Q: The target is a bacterial Pleckstrin homology domain-containing protein: MLLLTLDGEIINLDRMAIIDTASLNVYARQGMGERGIVLGSYDSESRCYDVIANIFDCYRKNEKAYIMPK

The starting nanobody, numbered sequentially along its chain, is: EVQLVESGGGLVQPGGSLRLSCAASGGTSDTNVMGWFRQAPGKEREFVAAINMDTGSTAYADSVKGRFTISADNSKNTAYLQMNSLKPEDTAVYYCAKFYEGPSIDWGQGTLVTVSS

Co-folded model of the target and the binder:
């Protein structure tokens, strides 16, 4: 699944192993201990988890692309 | 409602070139990303290329890297796909796509590209 970050970068999630959150940012990482790509930043930890859940649901449904919400 | 006007398909010999165009009009979005998918008979629709028309960021399927180039003209709200070194396996219906927040995509009508001797 392709993903557009809030900074306007197009990435391929099929090459990512981890999506997580820290400090109100949502990250994608290629592996444990690697520097993450910021997918988006949000106003609350609960909003970050909601966005991660939505990305996972879309990936599970075999959606073709995902644009990070503002 | 967005309108996607596609053009540029056709029949070409192996090794030839084609250029596809997709002009977007109508609709509103904070995001300006367009691209192409293709569908060969009996296969699933697969990603080809995409461009963020605001930043110039691009992505390509591995099967087309180095042969296809996506570009944009923001003054015309139009994306272009330059297809070089075409192979018979590139034969498909090519669908323009406009991308929206979350998983939402608007599709063009499709343009047939046939690569055959």

A: All structures and binding outcomes here are computed, not measured.

Q: Is predicted binding impaired by swapping the binder's Gly102 to Asp and Pro103 to Ser?

A: No, it's predicted to be preserved, and the starting design stays. In CDR3, Gly102's backbone hydrogen-bonds to that of target Ile67, while Pro103 rests against target Cys58, Glu63 and Tyr66. Those contacts go, but Ser103 bonds to Ile67's backbone instead, which may compensate.

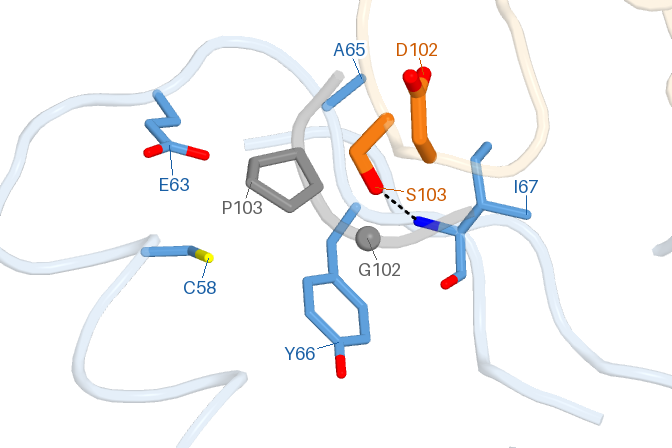
Gly102 to Asp and Pro103 to Ser near target Tyr66 and Ile67, with old side chains gray, new ones orange and target residues blue. The close-ups each come from a single predicted structure, whose polar contacts are dashed; only those that persist from model to model count as bonds in the text.

Q: Asp30 to Lys with Pro103 to Leu: keep or toss?

A: Toss; predicted binding worsens. Asp30 in CDR1 only grazes target Lys70, so lysine might bring repulsion, while leucine replaces a well-seated proline. With no reliable pose for this candidate, the cause is uncertain.

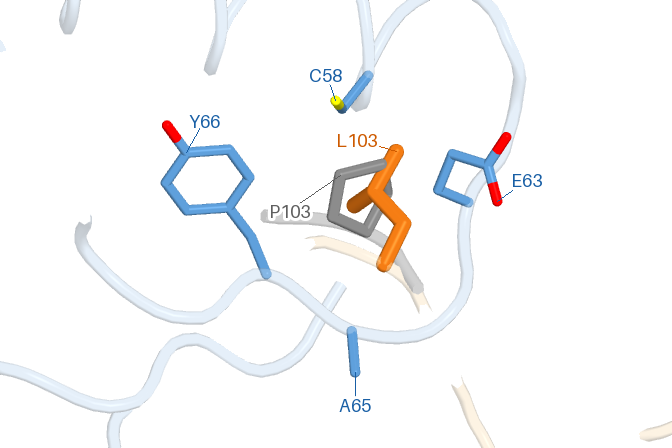
Pro103 to Leu near target Cys58, Glu63 and Tyr66.

Q: Is Val33 to Tyr with Ala59 to Met beneficial, detrimental or neutral?

A: Detrimental, by prediction. Val33 in CDR1 touches target Leu4, and Ala59 in CDR2 touches target Ile10. Either larger side chain could crowd that hydrophobic surface, but no dependable pose emerges.

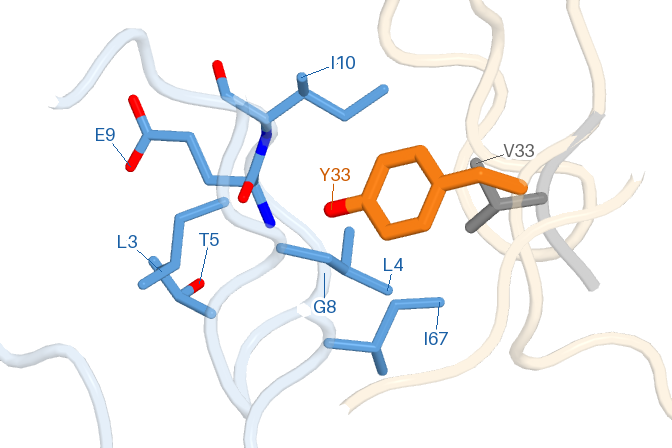
Val33 to Tyr, overlaid on the earlier pose, near target Leu4, Ile10 and Ile67.

Q: Would Thr58 to His with Gly102 to Asp be expected to raise or lower binding?

A: Lower it, the predictions suggest, and the placement becomes uncertain. Thr58 in CDR2 has no stable contact to lose. Asp102 may be costly without Ser103 to replace its backbone bond, though histidine could also contribute.

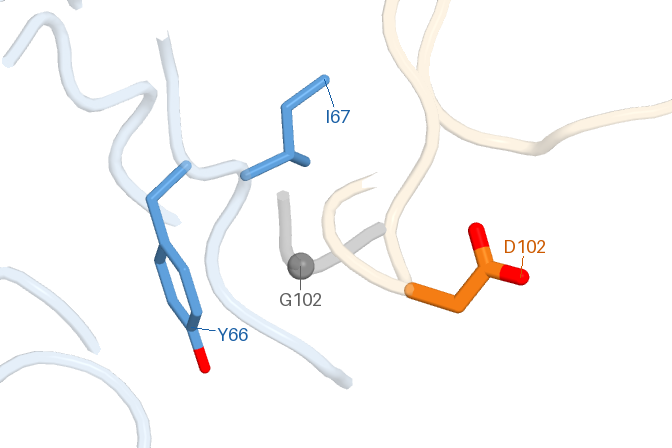
Gly102 to Asp, overlaid on the earlier pose, beside target Tyr66 and Ile67.

Q: Is Ala59 to Tyr with Phe99 to Met an improvement or a regression?

A: A predicted improvement, making this the best design so far. Tyr59's broad ring reaches target Leu2 and Asn12 as well as Ile10. In CDR3, flexible Met99 keeps phenylalanine's contacts with target Ala65 and Ile67 and adds Leu2. Together, the wider coverage seems to outweigh a lost hydrogen bond between binder Thr55 and target Gly8.

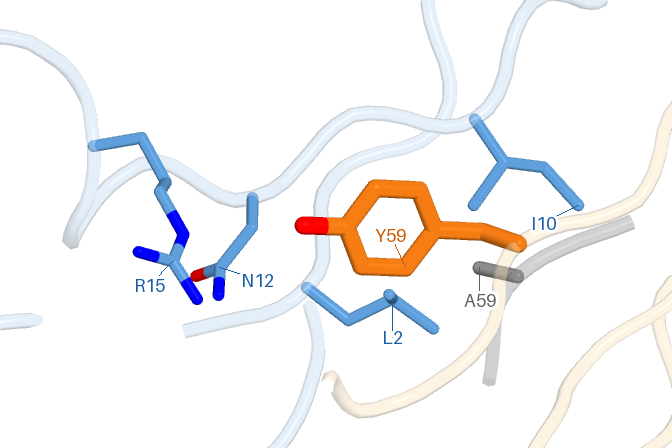
Ala59 to Tyr near target Leu2, Ile10 and Asn12.

Q: Is modelled binding impaired by Tyr100 to Trp with Glu101 to Tyr?

A: Yes, it's predicted to be impaired. In CDR3, Tyr100 only brushes target Ile67, while Glu101 lies against target Pro69. The larger rings may fit poorly, but there is no trustworthy pose to show it.

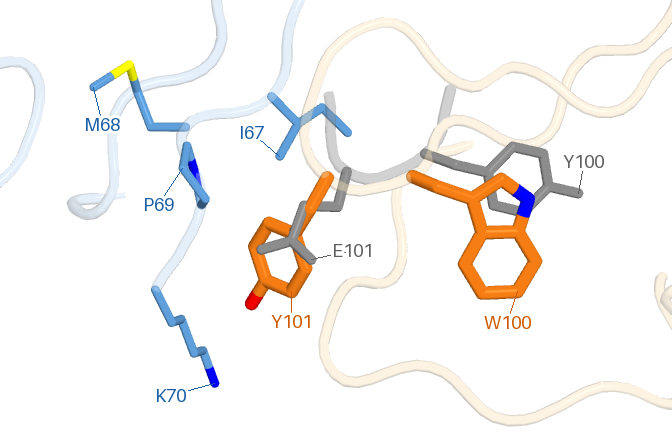
Tyr100 to Trp and Glu101 to Tyr near target Ile67, Pro69 and Lys70.

Q: Gly102 to Ile: keep or toss?

A: Toss; predicted binding worsens sharply, with no convincing pose. Glycine probably lets the loop approach closely enough to bond with target Ile67's backbone, which a branched side chain could prevent.

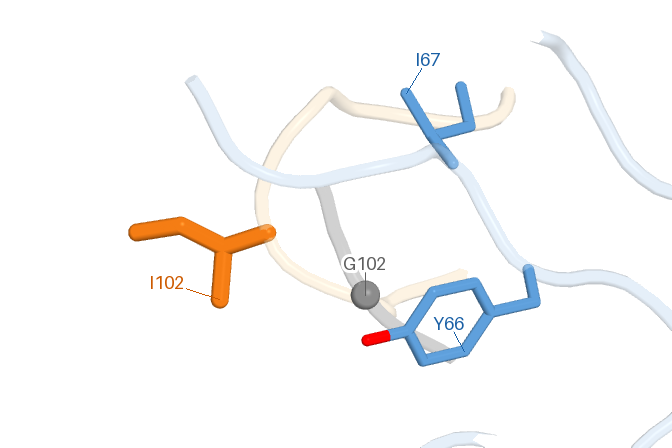
Gly102 to Ile, overlaid on the earlier pose, beside target Tyr66 and Ile67.

Q: Choose one label for Ser57 to Gln with Gly102 to Glu: beneficial, detrimental or neutral.

A: Strongly detrimental, the predictions say, and the pose is unresolved. Ser57 in CDR2 only skims target Gly8, Glu9 and Ile10. Losing the glycine that bonds to target Ile67 is the likelier cause, though the swaps aren't separated.

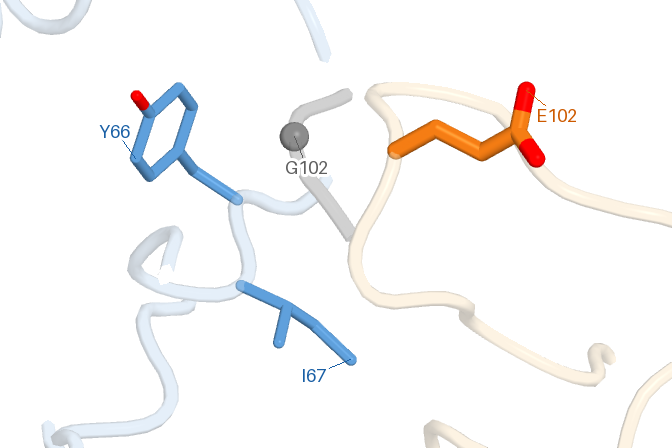
Gly102 to Glu, overlaid on the earlier pose, beside target Tyr66 and Ile67.

Q: Against the best design so far, would Glu101 to Arg be expected to raise or lower binding?

A: Lower it greatly, as modelled. Glu101 sits on target Pro69, next to Lys70, where a long, positive side chain may be unwelcome. No reliable pose is available to confirm that.

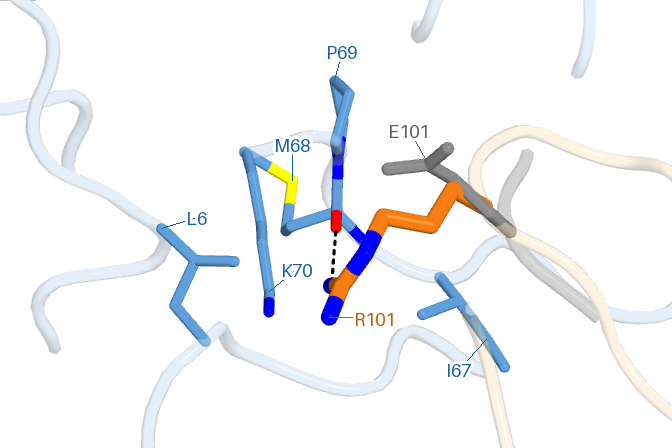
Glu101 to Arg near target Pro69 and Lys70.

Q: In terms of predicted binding, is Ala50 to Pro an improvement or a regression?

A: A large predicted improvement, and it is carried forward. Ala50 in CDR2 hardly reaches target Leu2 and Ile10, whereas proline settles against both, plausibly filling a hydrophobic gap. The binder's framework Glu44 also gains a hydrogen bond to target Asn62.

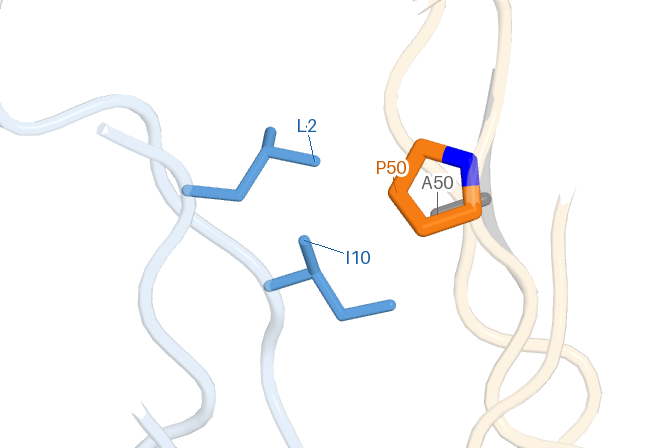
Ala50 to Pro beside target Leu2 and Ile10.

Q: Is computed binding impaired by Tyr59 to Glu?

A: Yes, in the prediction. Tyr59 now lies across target Ile10, Ile11 and Asn12. Glutamate trades that for a salt bridge with target Arg15, and binder Thr55 regains its bond to target Gly8. The ring's coverage appears to be worth more.

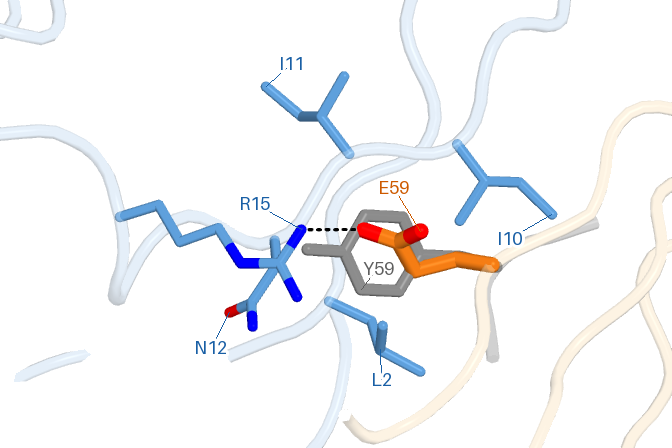
Tyr59 to Glu near target Ile10, Asn12 and Arg15.

Q: Thr58 to Met with Pro103 to Met: keep or toss?

A: Toss; computed binding is much worse. Position 58 only grazes target Ile10 either way. Met103 retains target Cys58 and Glu63 but loses Tyr66. That loss, or the loss of proline's rigidity, may matter, though neither swap is isolated.

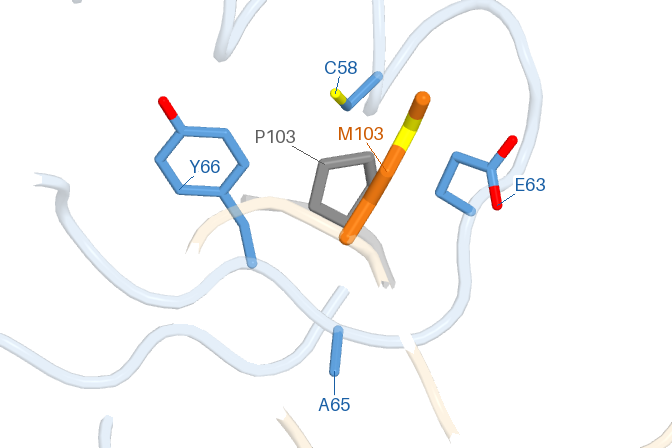
Pro103 to Met near target Cys58, Glu63 and Tyr66.

Q: Is Gly102 to Phe beneficial, detrimental or neutral?

A: Highly detrimental, as modelled. The ring reaches target Cys58, but the backbone bond to target Ile67 disappears. Binder Val33 and Met99 also lose Ile67, and Glu101 loses target Pro69, suggesting that the bulk displaces the loop.

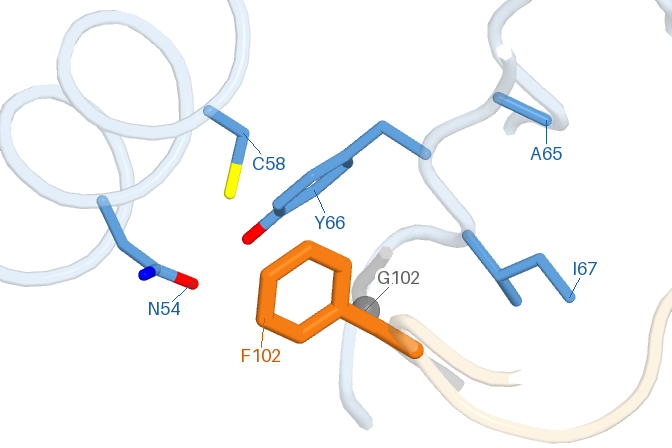
Gly102 to Phe near target Cys58, Tyr66 and Ile67.

Q: Would Thr55 to Val with Tyr59 to Trp be expected to raise or lower binding?

A: Lower it, and the predicted drop is large. Position 55 in CDR2 stays marginal against target Gly8. Trp59 keeps target Ile10 and gains Leu2, but gives up Ile11 and Asn12. Despite some gains elsewhere, binder Glu44 loses target Asn62, and binder Arg45 and Ile105 lose target Lys64, so the pair may shift the whole nanobody.

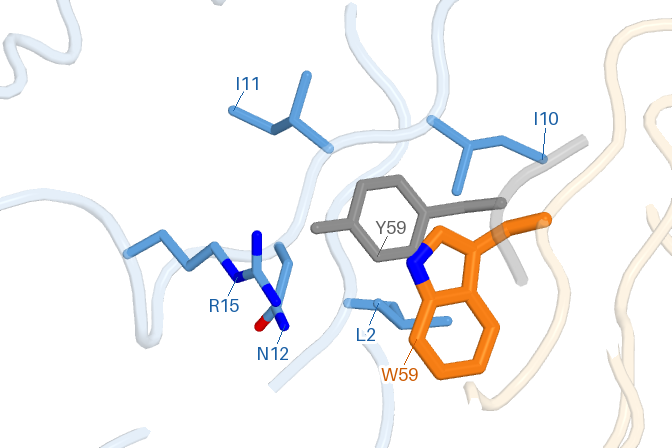
Tyr59 to Trp near target Leu2, Ile10, Ile11 and Asn12.

Q: Is Val33 to Leu with Thr55 to Lys an improvement or a regression?

A: An improvement in predicted binding, and both swaps are kept. Leu33 adds target Ile10 to valine's contacts with Leu4 and Ile67. Where threonine only brushed target Gly8, Lys55 lies against it, hydrogen-bonds to Asp7's backbone and forms a salt bridge with Glu9. The hydrophobic fit and the charge pairing could both help.

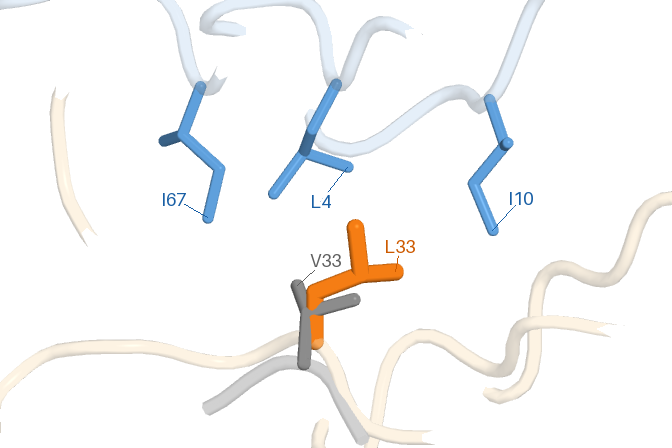
Val33 to Leu among target Leu4, Ile10 and Ile67.

Q: Is predicted binding impaired by Asn52 to Ser with Thr58 to Glu?

A: Yes, it's expected to weaken. Asn52 in CDR2 hydrogen-bonds to target Gly8's backbone, which the shorter serine fails to do. Position 58 remains peripheral to target Ile10. Binder Lys55 also loses its salt bridge with target Glu9, so the pair seems to loosen this polar cluster.

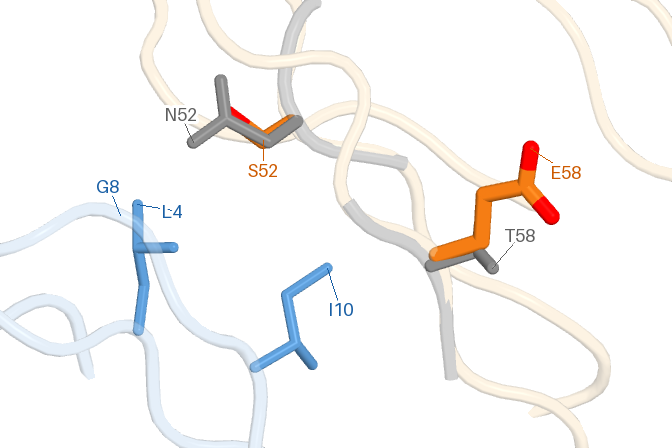
Asn52 to Ser and Thr58 to Glu near target Gly8 and Ile10.

Q: Leu33 to Ser with Pro103 to Thr: keep or toss?

A: Toss; predicted binding falls steeply. Small, polar Ser33 scarcely reaches target Leu4 and loses Ile10 and Ile67. Thr103 keeps proline's partners, although binder Ile105 and Trp107 lose target Lys64. The vacated hydrophobic patch is a plausible cause, but threonine may contribute.

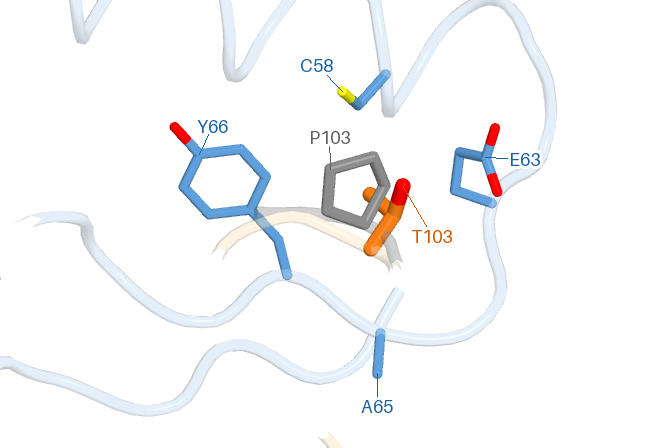
Pro103 to Thr near target Cys58, Glu63 and Tyr66.

Q: Which design is best overall?

A: The one combining Val33 to Leu, Ala50 to Pro, Thr55 to Lys, Ala59 to Tyr and Phe99 to Met. It has a confidently modelled interface and is predicted to bind far better than the start: EVQLVESGGGLVQPGGSLRLSCAASGGTSDTNLMGWFRQAPGKEREFVAPINMDKGSTYYADSVKGRFTISADNSKNTAYLQMNSLKPEDTAVYYCAKMYEGPSIDWGQGTLVTVSS

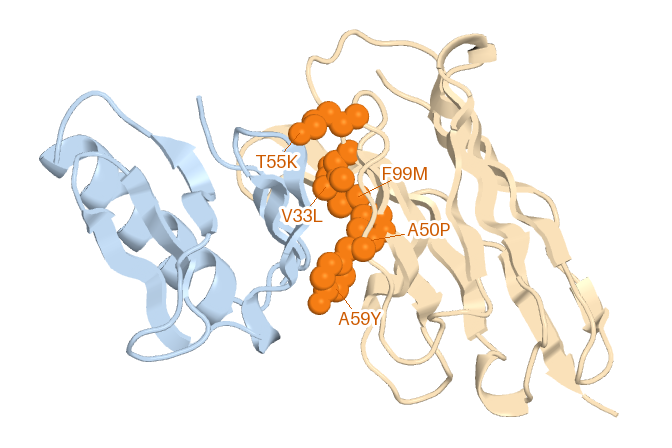
The final complex, with the target pale blue, the binder pale orange and changed side chains as orange spheres.

Q: What does this target want from a binder?

A: The predictions favor close hydrophobic coverage of target Leu2, Leu4, Ile10, Ala65 and Ile67, supplied by binder Leu33, Pro50 and Met99, with Tyr59 spanning target Ile10 to Asn12. Pro50 is the clearest single gain. Around target Asp7 to Glu9, they favor hydrogen-bond donors and positive charge, as in binder Asn52 and Lys55.

In CDR3, they favor Gly102 for backbone pairing with target Ile67, flanked by Glu101 and Pro103, although Asp102 with Ser103 is tolerated. Framework Phe37, Glu44, Arg45 and Trp107 surround target Lys64, while binder Asp62 pairs with target Arg15.

They disfavor bulk at 102, arginine at 101 and trading Tyr59's ring for an acid. Paired swaps also caution against serine at 33 or 52, and against oversized rings at 33 or 59.